The starting design is a 73-residue minibinder modelled against the rhodanese domain of human dual specificity protein phosphatase 2.

Target: EAERTLLLDCRPFLAFCRRHVRAARPVPWNALLRRRARGPPAAVLACLLPDRALRTRLVRGELARAVVLDEGSASVAELRPDSPAHVLLAALLHETRAGPTAVYFLRGGFDGFQGCCPDLCS

Starting binder: MKETKSFPGYTIEGELTGASPDGKILVITARMIPKKDKTKVKEITVEALSRPPKEGLIGLIMFIHFRLKAADQ

Predicted starting complex, target first:
């Protein structure tokens, strides 16, 4: 079960390095990727999930769920369309639509999670 | 709607706590409730974005239980 869950952290890399939810993976995001992360959903996903083996498992439906978080957004409705979380969620939803993998957004982001569950952060 | 599963030392509870105005996004609250001290509940809330819904309420909260416990080993 745990090995079938992908937890994706869209905060800046330095913030991730200071502290993050255990077992989360950082999502690359910078000015170059913002420009390249336009176009078909598969191309967007390749930019934001560069680990090809992980991306293949995701697209093949071998993961049960993917959970996306940012710094502290209270809902997906607050996300700017050009934010990494919004871009990633759109690509994830498209690429997982035909298979069993469920996509979630963590309300309150890392800030909320750290507040309730500091022992699950590292 | 609420689903519950018991483990040694704590209970995990998943609850549908809301939905978007158009009904397309479900809000799910997951709780880990220590049996020895129910005041130390850990709670997360997620929006389930996949359409149609692809798993029950408990599936999400199990990843926190098993993966993070395994990482502590």
């Amino acid at each position: 079960e745990a090995e079938r869950t992908l937890l994706l952290d869209c905060r800046p890399f330095l913030a991730f390095c200071r502290r993050h939810v255990r077992a989360a993976r950082p999502v690359p995001w910078n000015a170059l990727l913002r420009r390249r992360a336009r176009g078909p959903p598969a191309a967007v996903l390749a930019c934001l999930l560069p680990d090809r083996a992980l991306r293949t498992r995701l697209v093949r439906g071998e993961l049960a769920r993917a959970v996306v978080l940012d710094e502290g957004s209270a809902s997906v409705a607050e996300l700017r369309p050009d934010s990494p979380a919004h871009v990633l969620l759109a690509a994830l939803l498209h690429e997982t639509r035909a298979g069993p993998t469920a996509v979630y957004f963590l309300r309150g982001g890392f800030d909320g999670f750290q507040g309730c569950c500091p022992d699950l952060c590292s | 709607m609420k689903e519950t599963k018991s483990f040694p030392g704590y209970t995990i509870e998943g609850e549908l706590t809301g939905a978007s105005p158009d009904g397309k996004i479900l809000v799910i609250t997951a709780r880990m409730i220590p049996k020895k001290d129910k005041t130390k509940v850990k709670e997360i809330t997620v929006e389930a974005l996949s359409r149609p819904p692809k798993e029950g309420l408990i599936g999400l909260i199990m990843f926190i239980h098993f993966r993070l416990k395994a990482a502590d080993q």

The binder's fourth strand pairs with a target strand, with binder Thr45, Glu47 and Leu49 making backbone hydrogen bonds to target Arg107, Phe105 and Val103. The binder's helix lies alongside, reaching target Arg65 and Thr5. All structures and outcomes here are computed predictions, untested at the bench.

Each mutant is built on, and compared with, the best design so far, called the template. Substitutions are always in the binder, and the partners they touch are in the target.

## Mutant 1

In p.Ala48Glu+p.Arg67Trp, the original alanine rests on target Tyr104 and the arginine grazes Thr5 and Ala23. If both changes are made, predicted binding is comparable, and the template stays. Glu48 keeps Tyr104, while Trp67 reaches target Leu7, Val21 and Phe113. The added hydrophobic contact brings no net benefit in this pair.

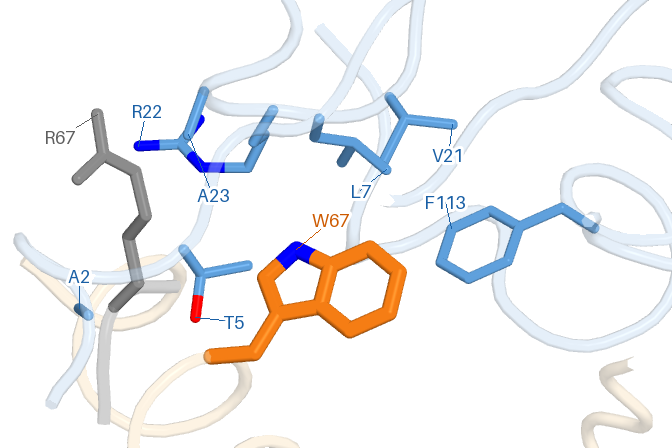
p.Arg67Trp near target Leu7, Val21 and Phe113, with the old side chain gray, the new one orange and target residues blue. Each close-up shows one of several predicted models, with close polar atoms joined by dashes; the discussion ignores those that don't recur across predictions.

## Mutant 2

Before p.Ser50Phe+p.Glu55Asp, the serine hydrogen-bonds to the target Val103 backbone, and the glutamate forms a salt bridge with Arg65 and contacts Ala102 and Tyr104. Modelling suggests that the binder loses affinity. The pose shifts, Phe50 meets target Leu93, and Asp55 retains only the salt bridge. Lost hydrogen bonds may be responsible, since phenylalanine has no hydroxyl and aspartate has less reach.

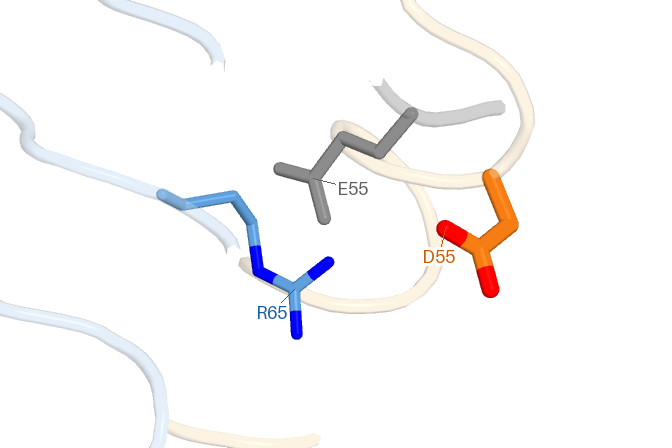
p.Glu55Asp beside target Arg65, with the old binder laid onto the new pose.

## Mutant 3

The substitution p.Glu43Thr replaces a strand residue that only brushes target Cys116. The model expects binding to rise slightly, and this becomes the template. Thr43 is equally peripheral, but binder Lys42 gains target Cys116 and binder Ile44 gains Cys117. Threonine's preference for strands may steady this segment.

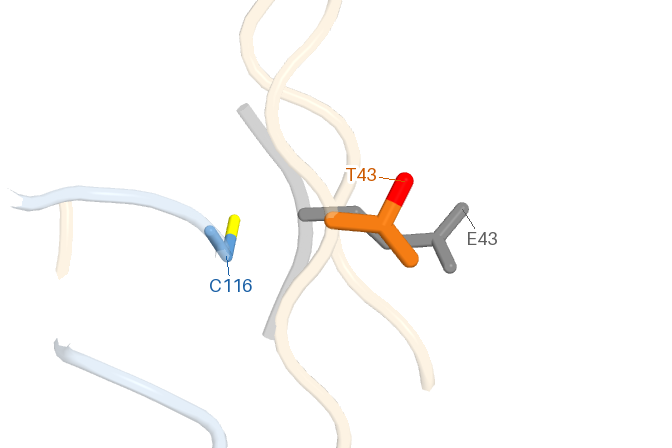
p.Glu43Thr beside target Cys116.

## Mutant 4

In p.Thr45Met+p.Gly59Trp+p.Phe63Thr, the old threonine pairs with target Arg107, the glycine backbone bonds to Arg65, and the phenylalanine covers Thr5, Leu7 and Val67. For predicted binding, the combination is strongly detrimental. Met45 keeps its pairing, but Trp59 lies against target Glu1 and Arg65 without the backbone bond. Thr63 hydrogen-bonds to target Thr5 and Arg65 and gives up Leu7 and Val67. Crowding and lost hydrophobic cover could both contribute.

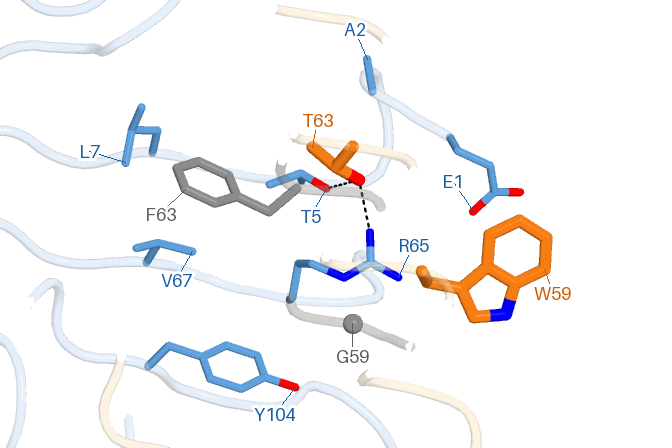
p.Gly59Trp+p.Phe63Thr among target Thr5, Leu7, Arg65 and Val67.

## Mutant 5

The pair p.Lys42Ile+p.Val46Leu replaces a lysine that touches target Cys116 and Cys117 and pairs with Asp119, and a valine against Tyr104 and Leu106. If the binder takes these on, its modelled engagement is impaired. Ile42 keeps only Cys116, while Leu46 retains both partners. The missing salt bridge or a poorer fit of leucine might explain it.

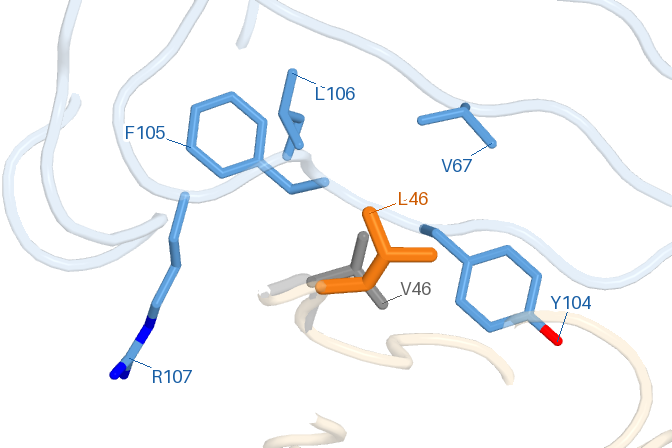
p.Val46Leu beside target Tyr104 and Leu106.

## Mutant 6

With p.Lys42Tyr+p.Val46Trp+p.Gly59Phe, the same lysine and valine change, along with the glycine bonded to target Arg65. Predicted binding is far poorer. Tyr42 hydrogen-bonds to target Asp119, Trp46 trades Tyr104 for Val67, and Phe59 presses on Arg65 and Tyr104. As in mutant 4, an aromatic at position 59 accompanies a large loss, suggesting little room there, although Trp46 may also crowd the interface.

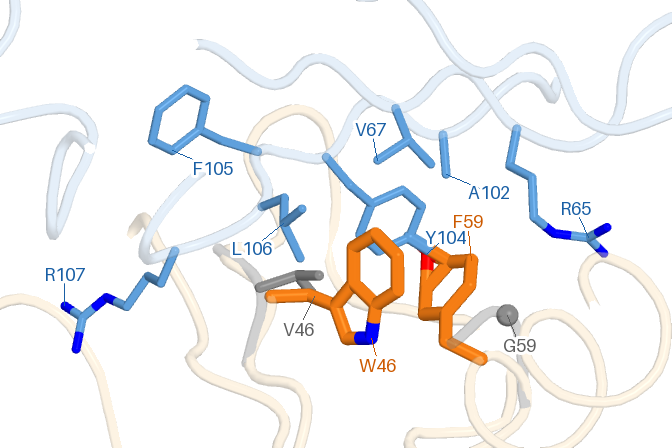
p.Val46Trp+p.Gly59Phe among target Arg65, Val67, Tyr104 and Leu106.

## Mutant 7

In p.Val46Asp+p.Leu49Trp+p.Phe66Asn, the valine starts on target Tyr104 and Leu106, the leucine on Leu93, Tyr104 and Phe105, and the phenylalanine on Glu1 and Ala2. Modelling suggests a large loss of affinity. The binder cannot be placed reliably, so its new contacts are unknown. Burying aspartate's charge in a hydrophobic site is one plausible cause.

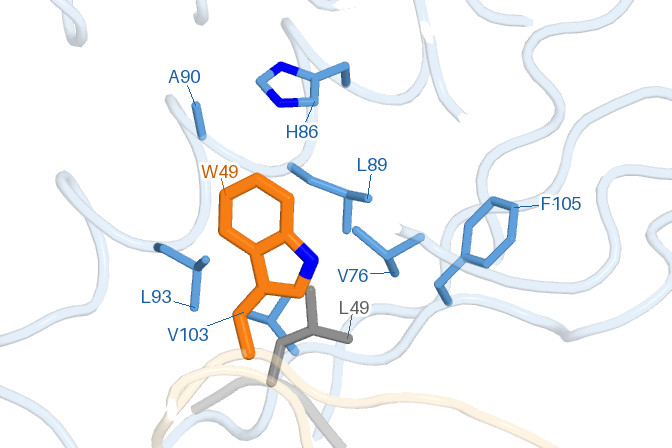
p.Leu49Trp with target Val76, Leu89, Leu93 and Val103.

## Mutant 8

Before p.Ile44Leu+p.Phe66Trp+p.Leu68Phe, the isoleucine contacts target Phe113 and Cys117, the phenylalanine Glu1 and Ala2, and the leucine Leu120. The model expects binding to fall. Leu44 loses Cys117, Trp66 merely skims Ala2, and Phe68 stays on Leu120. Isoleucine's beta-branched shape may suit the strand better, but its effect is not isolated.

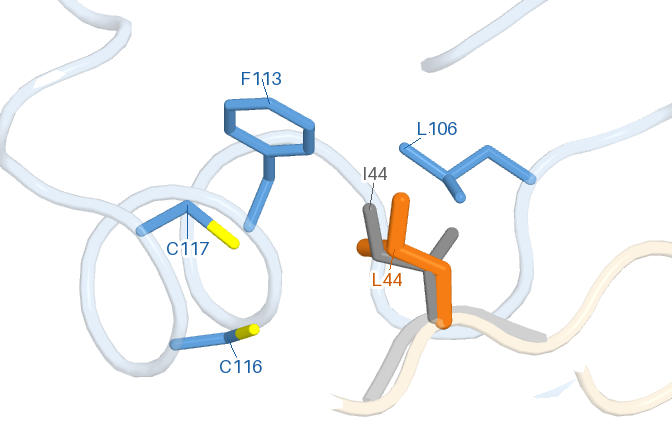
p.Ile44Leu near target Phe113 and Cys117.

## Mutant 9

The pair p.Thr45Asp+p.Phe66Met alters the threonine on target Arg107 and the phenylalanine on Glu1 and Ala2. For predicted binding, it is detrimental. Asp45 keeps the backbone pairing but forms no salt bridge with Arg107, and Met66 touches target Glu3. Aspartate's low strand propensity may be part of the cost.

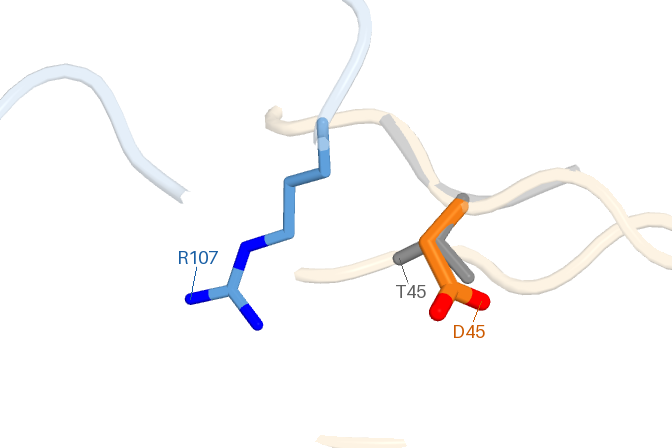
p.Thr45Asp beside target Arg107.

## Mutant 10

In p.Thr43Tyr+p.Lys54Glu, the old threonine grazes target Cys116, and the lysine has no stable partner in this template. With these substitutions, modelled engagement is preserved, and the template is unchanged. Tyr43 still only grazes Cys116 and Glu54 finds no steady partner, which probably explains the tolerance.

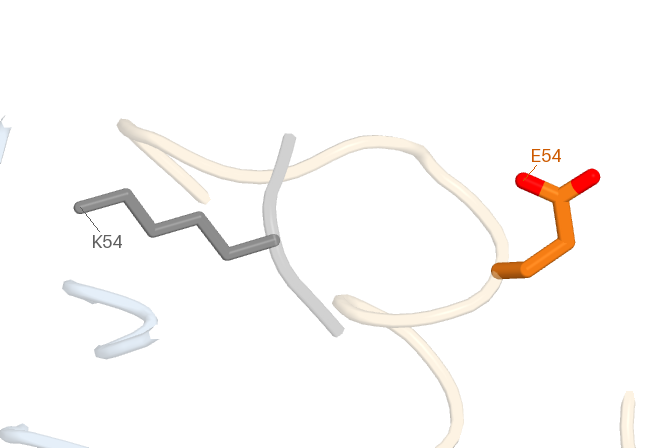
p.Lys54Glu, with the old binder laid onto the new pose and no target residue near enough to draw.

## Mutant 11

The pair p.Ser50Asn+p.Phe66Trp changes the serine bonded to target Val103 and the phenylalanine on Glu1 and Ala2. If both are made, predicted binding is better, and both enter the template. Asn50 bonds to the backbones of target Thr101 and Val103 and touches Leu93 and Ala102. Trp66 spreads over target Ala2, Thr5, Leu7 and Ala23. The amide's extra bonding and the larger ring could each help, though Trp66 made little contact in mutant 8.

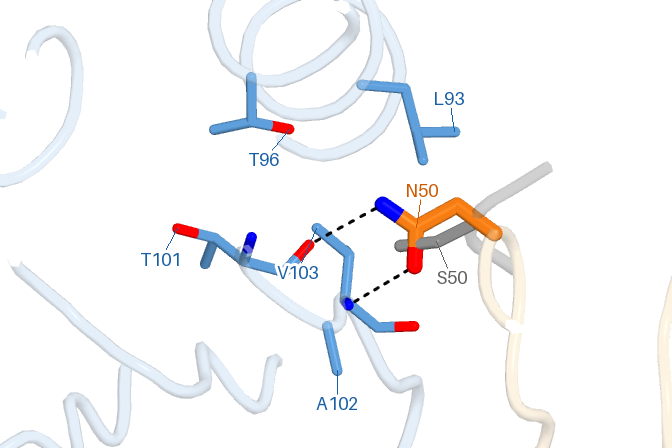
p.Ser50Asn near target Thr101, Ala102 and Val103.

## Mutant 12

Before p.Lys42Trp+p.Leu49Tyr+p.Arg51Val, the lysine touches target Cys116 and Cys117, the leucine sits among Val76, Leu89, Leu93 and Val103, and the arginine rests on Ala102. Modelling suggests that affinity is retained, and the template stays. Trp42 adds target Leu120, Tyr49 loses Val76 and Leu89, and Val51 keeps Ala102. Gains and losses may cancel.

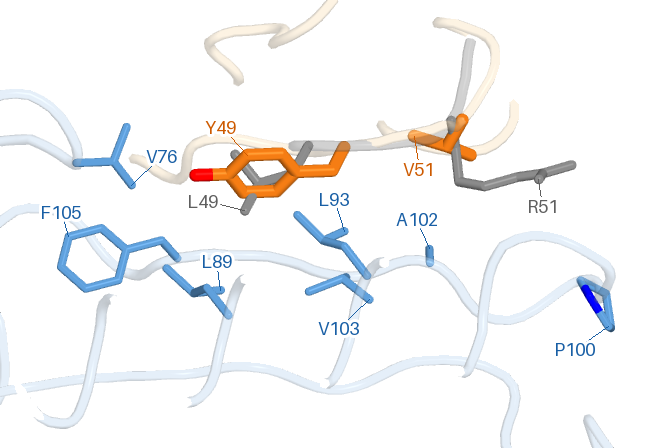
p.Leu49Tyr+p.Arg51Val near target Leu93, Ala102 and Val103.

## Mutant 13

The substitution p.Phe63Tyr adds a hydroxyl to the ring covering target Thr5, Leu7 and Val67. The model expects binding to fall. Tyr63 loses Leu7, and binder Gly59 loses its bond to target Arg65. The cost belongs to this lone substitution, probably because the largely nonpolar patch accommodates a hydroxyl poorly.

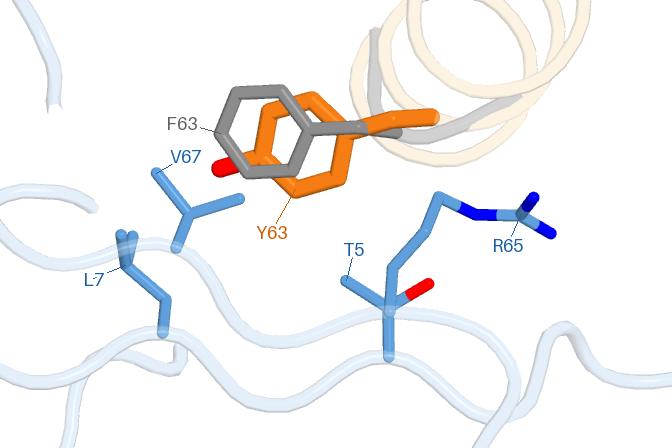
p.Phe63Tyr among target Thr5, Leu7, Arg65 and Val67.

## Mutant 14

In p.Lys42Gln+p.Ile64Phe, the lysine starts on target Cys116 and Cys117, while the isoleucine has no consistent partner. For predicted binding, the pair is neutral, and it is not kept. Both new residues touch target Cys117, and Gln42 hydrogen-bonds to Asp119. A positive charge at position 42 seems dispensable here.

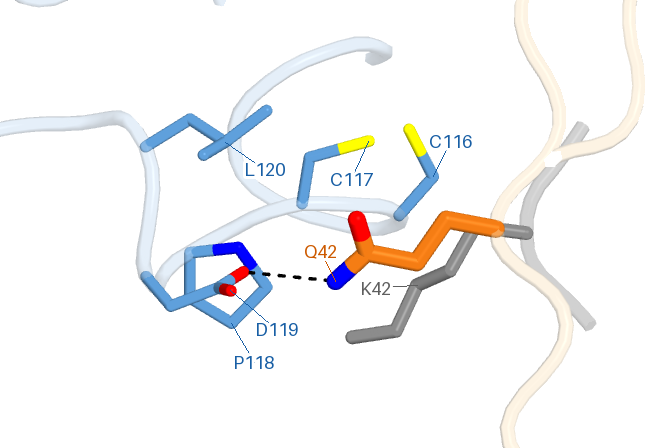
p.Lys42Gln near target Cys117 and Asp119.

## Mutant 15

Before p.Leu49Phe+p.Leu60Ala+p.Trp66Ala, Leu49 sits among target Val76, Leu89, Leu93 and Val103, the Leu60 backbone bonds to target Tyr104, and the tryptophan covers Ala2, Thr5, Leu7 and Ala23. If the binder takes on all three, modelled engagement is slightly enhanced, making this the template. Phe49 keeps leucine's partners and adds Tyr104, which Ala60 only brushes. Ala66 meets target Ala2, Glu3 and Thr5. Phenylalanine may fill the hydrophobic pocket more fully, and bulk at position 66 appears unnecessary.

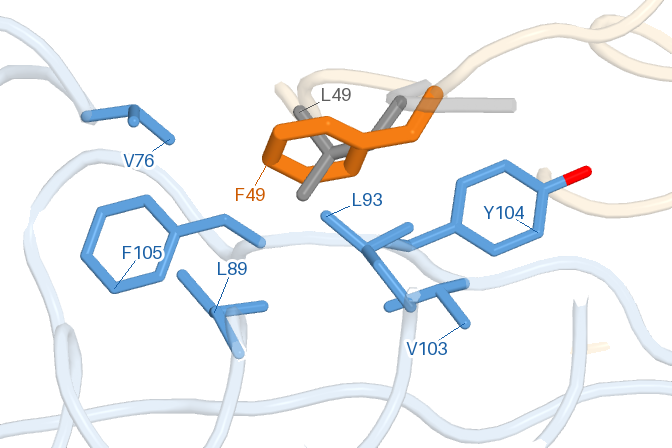
p.Leu49Phe among target Val76, Leu89, Leu93, Val103 and Tyr104.

## Mutant 16

In p.Thr45Phe+p.Glu47Phe+p.Ala71Glu, the old threonine pairs with target Arg107, the glutamate salt-bridges to it and contacts Ser75 and Val76, and the alanine touches Arg22. Predicted binding is comparable, so the template stands. Both phenylalanines preserve the backbone pairing, while Glu71 has no stable contact. Phe47 adds packing against target Ala74 and Phe105, perhaps offsetting the lost salt bridge.

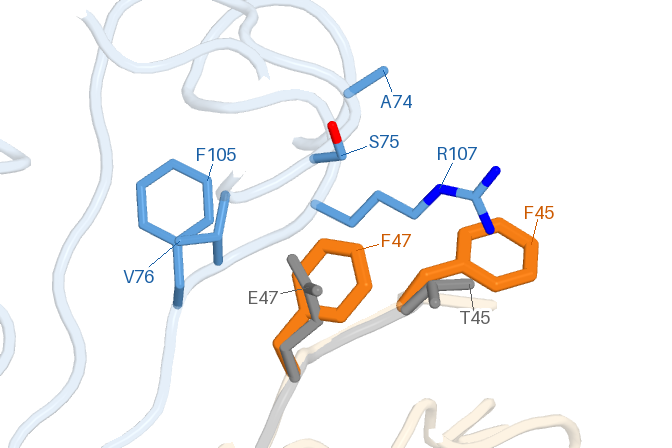
p.Thr45Phe+p.Glu47Phe near target Val76, Phe105 and Arg107.

## What the target favors

Mutant 15 is the best design overall, with far better predicted binding than the start. It carries p.Glu43Thr+p.Leu49Phe+p.Ser50Asn+p.Leu60Ala+p.Phe66Ala.

Final binder: MKETKSFPGYTIEGELTGASPDGKILVITARMIPKKDKTKVKTITVEAFNRPPKEGLIGAIMFIHARLKAADQ

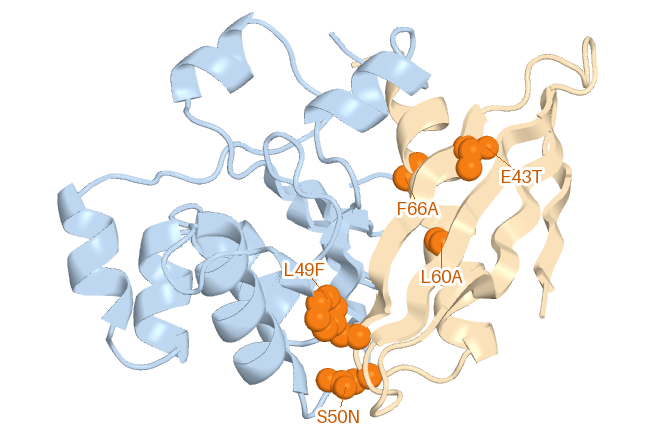
The final complex, with the target pale blue, the binder pale orange and side chains that differ from the start as orange spheres.

The predictions favor a binder strand paired with the target through positions 45, 47 and 49, whose backbone bonds survive several side-chain changes. Along it, they favor beta-branched hydrophobics at 44 and 46, and a nonpolar residue such as phenylalanine at 49, facing target Val76, Leu89 and Leu93. Threonine suits 43, and a small hydrogen-bonding residue suits loop position 50. On the binder's helix, they favor glycine at 59 and phenylalanine at 63, while alanine suffices at 60 and 66. Positions 42 and 54 tolerate some variety.

The clearest thing to avoid is a hydroxyl at binder position 63. Aromatics at 59, bulk or charge at 46, and aspartate at 45 or 55 also accompany weaker predicted binding, although each was tried only alongside other substitutions.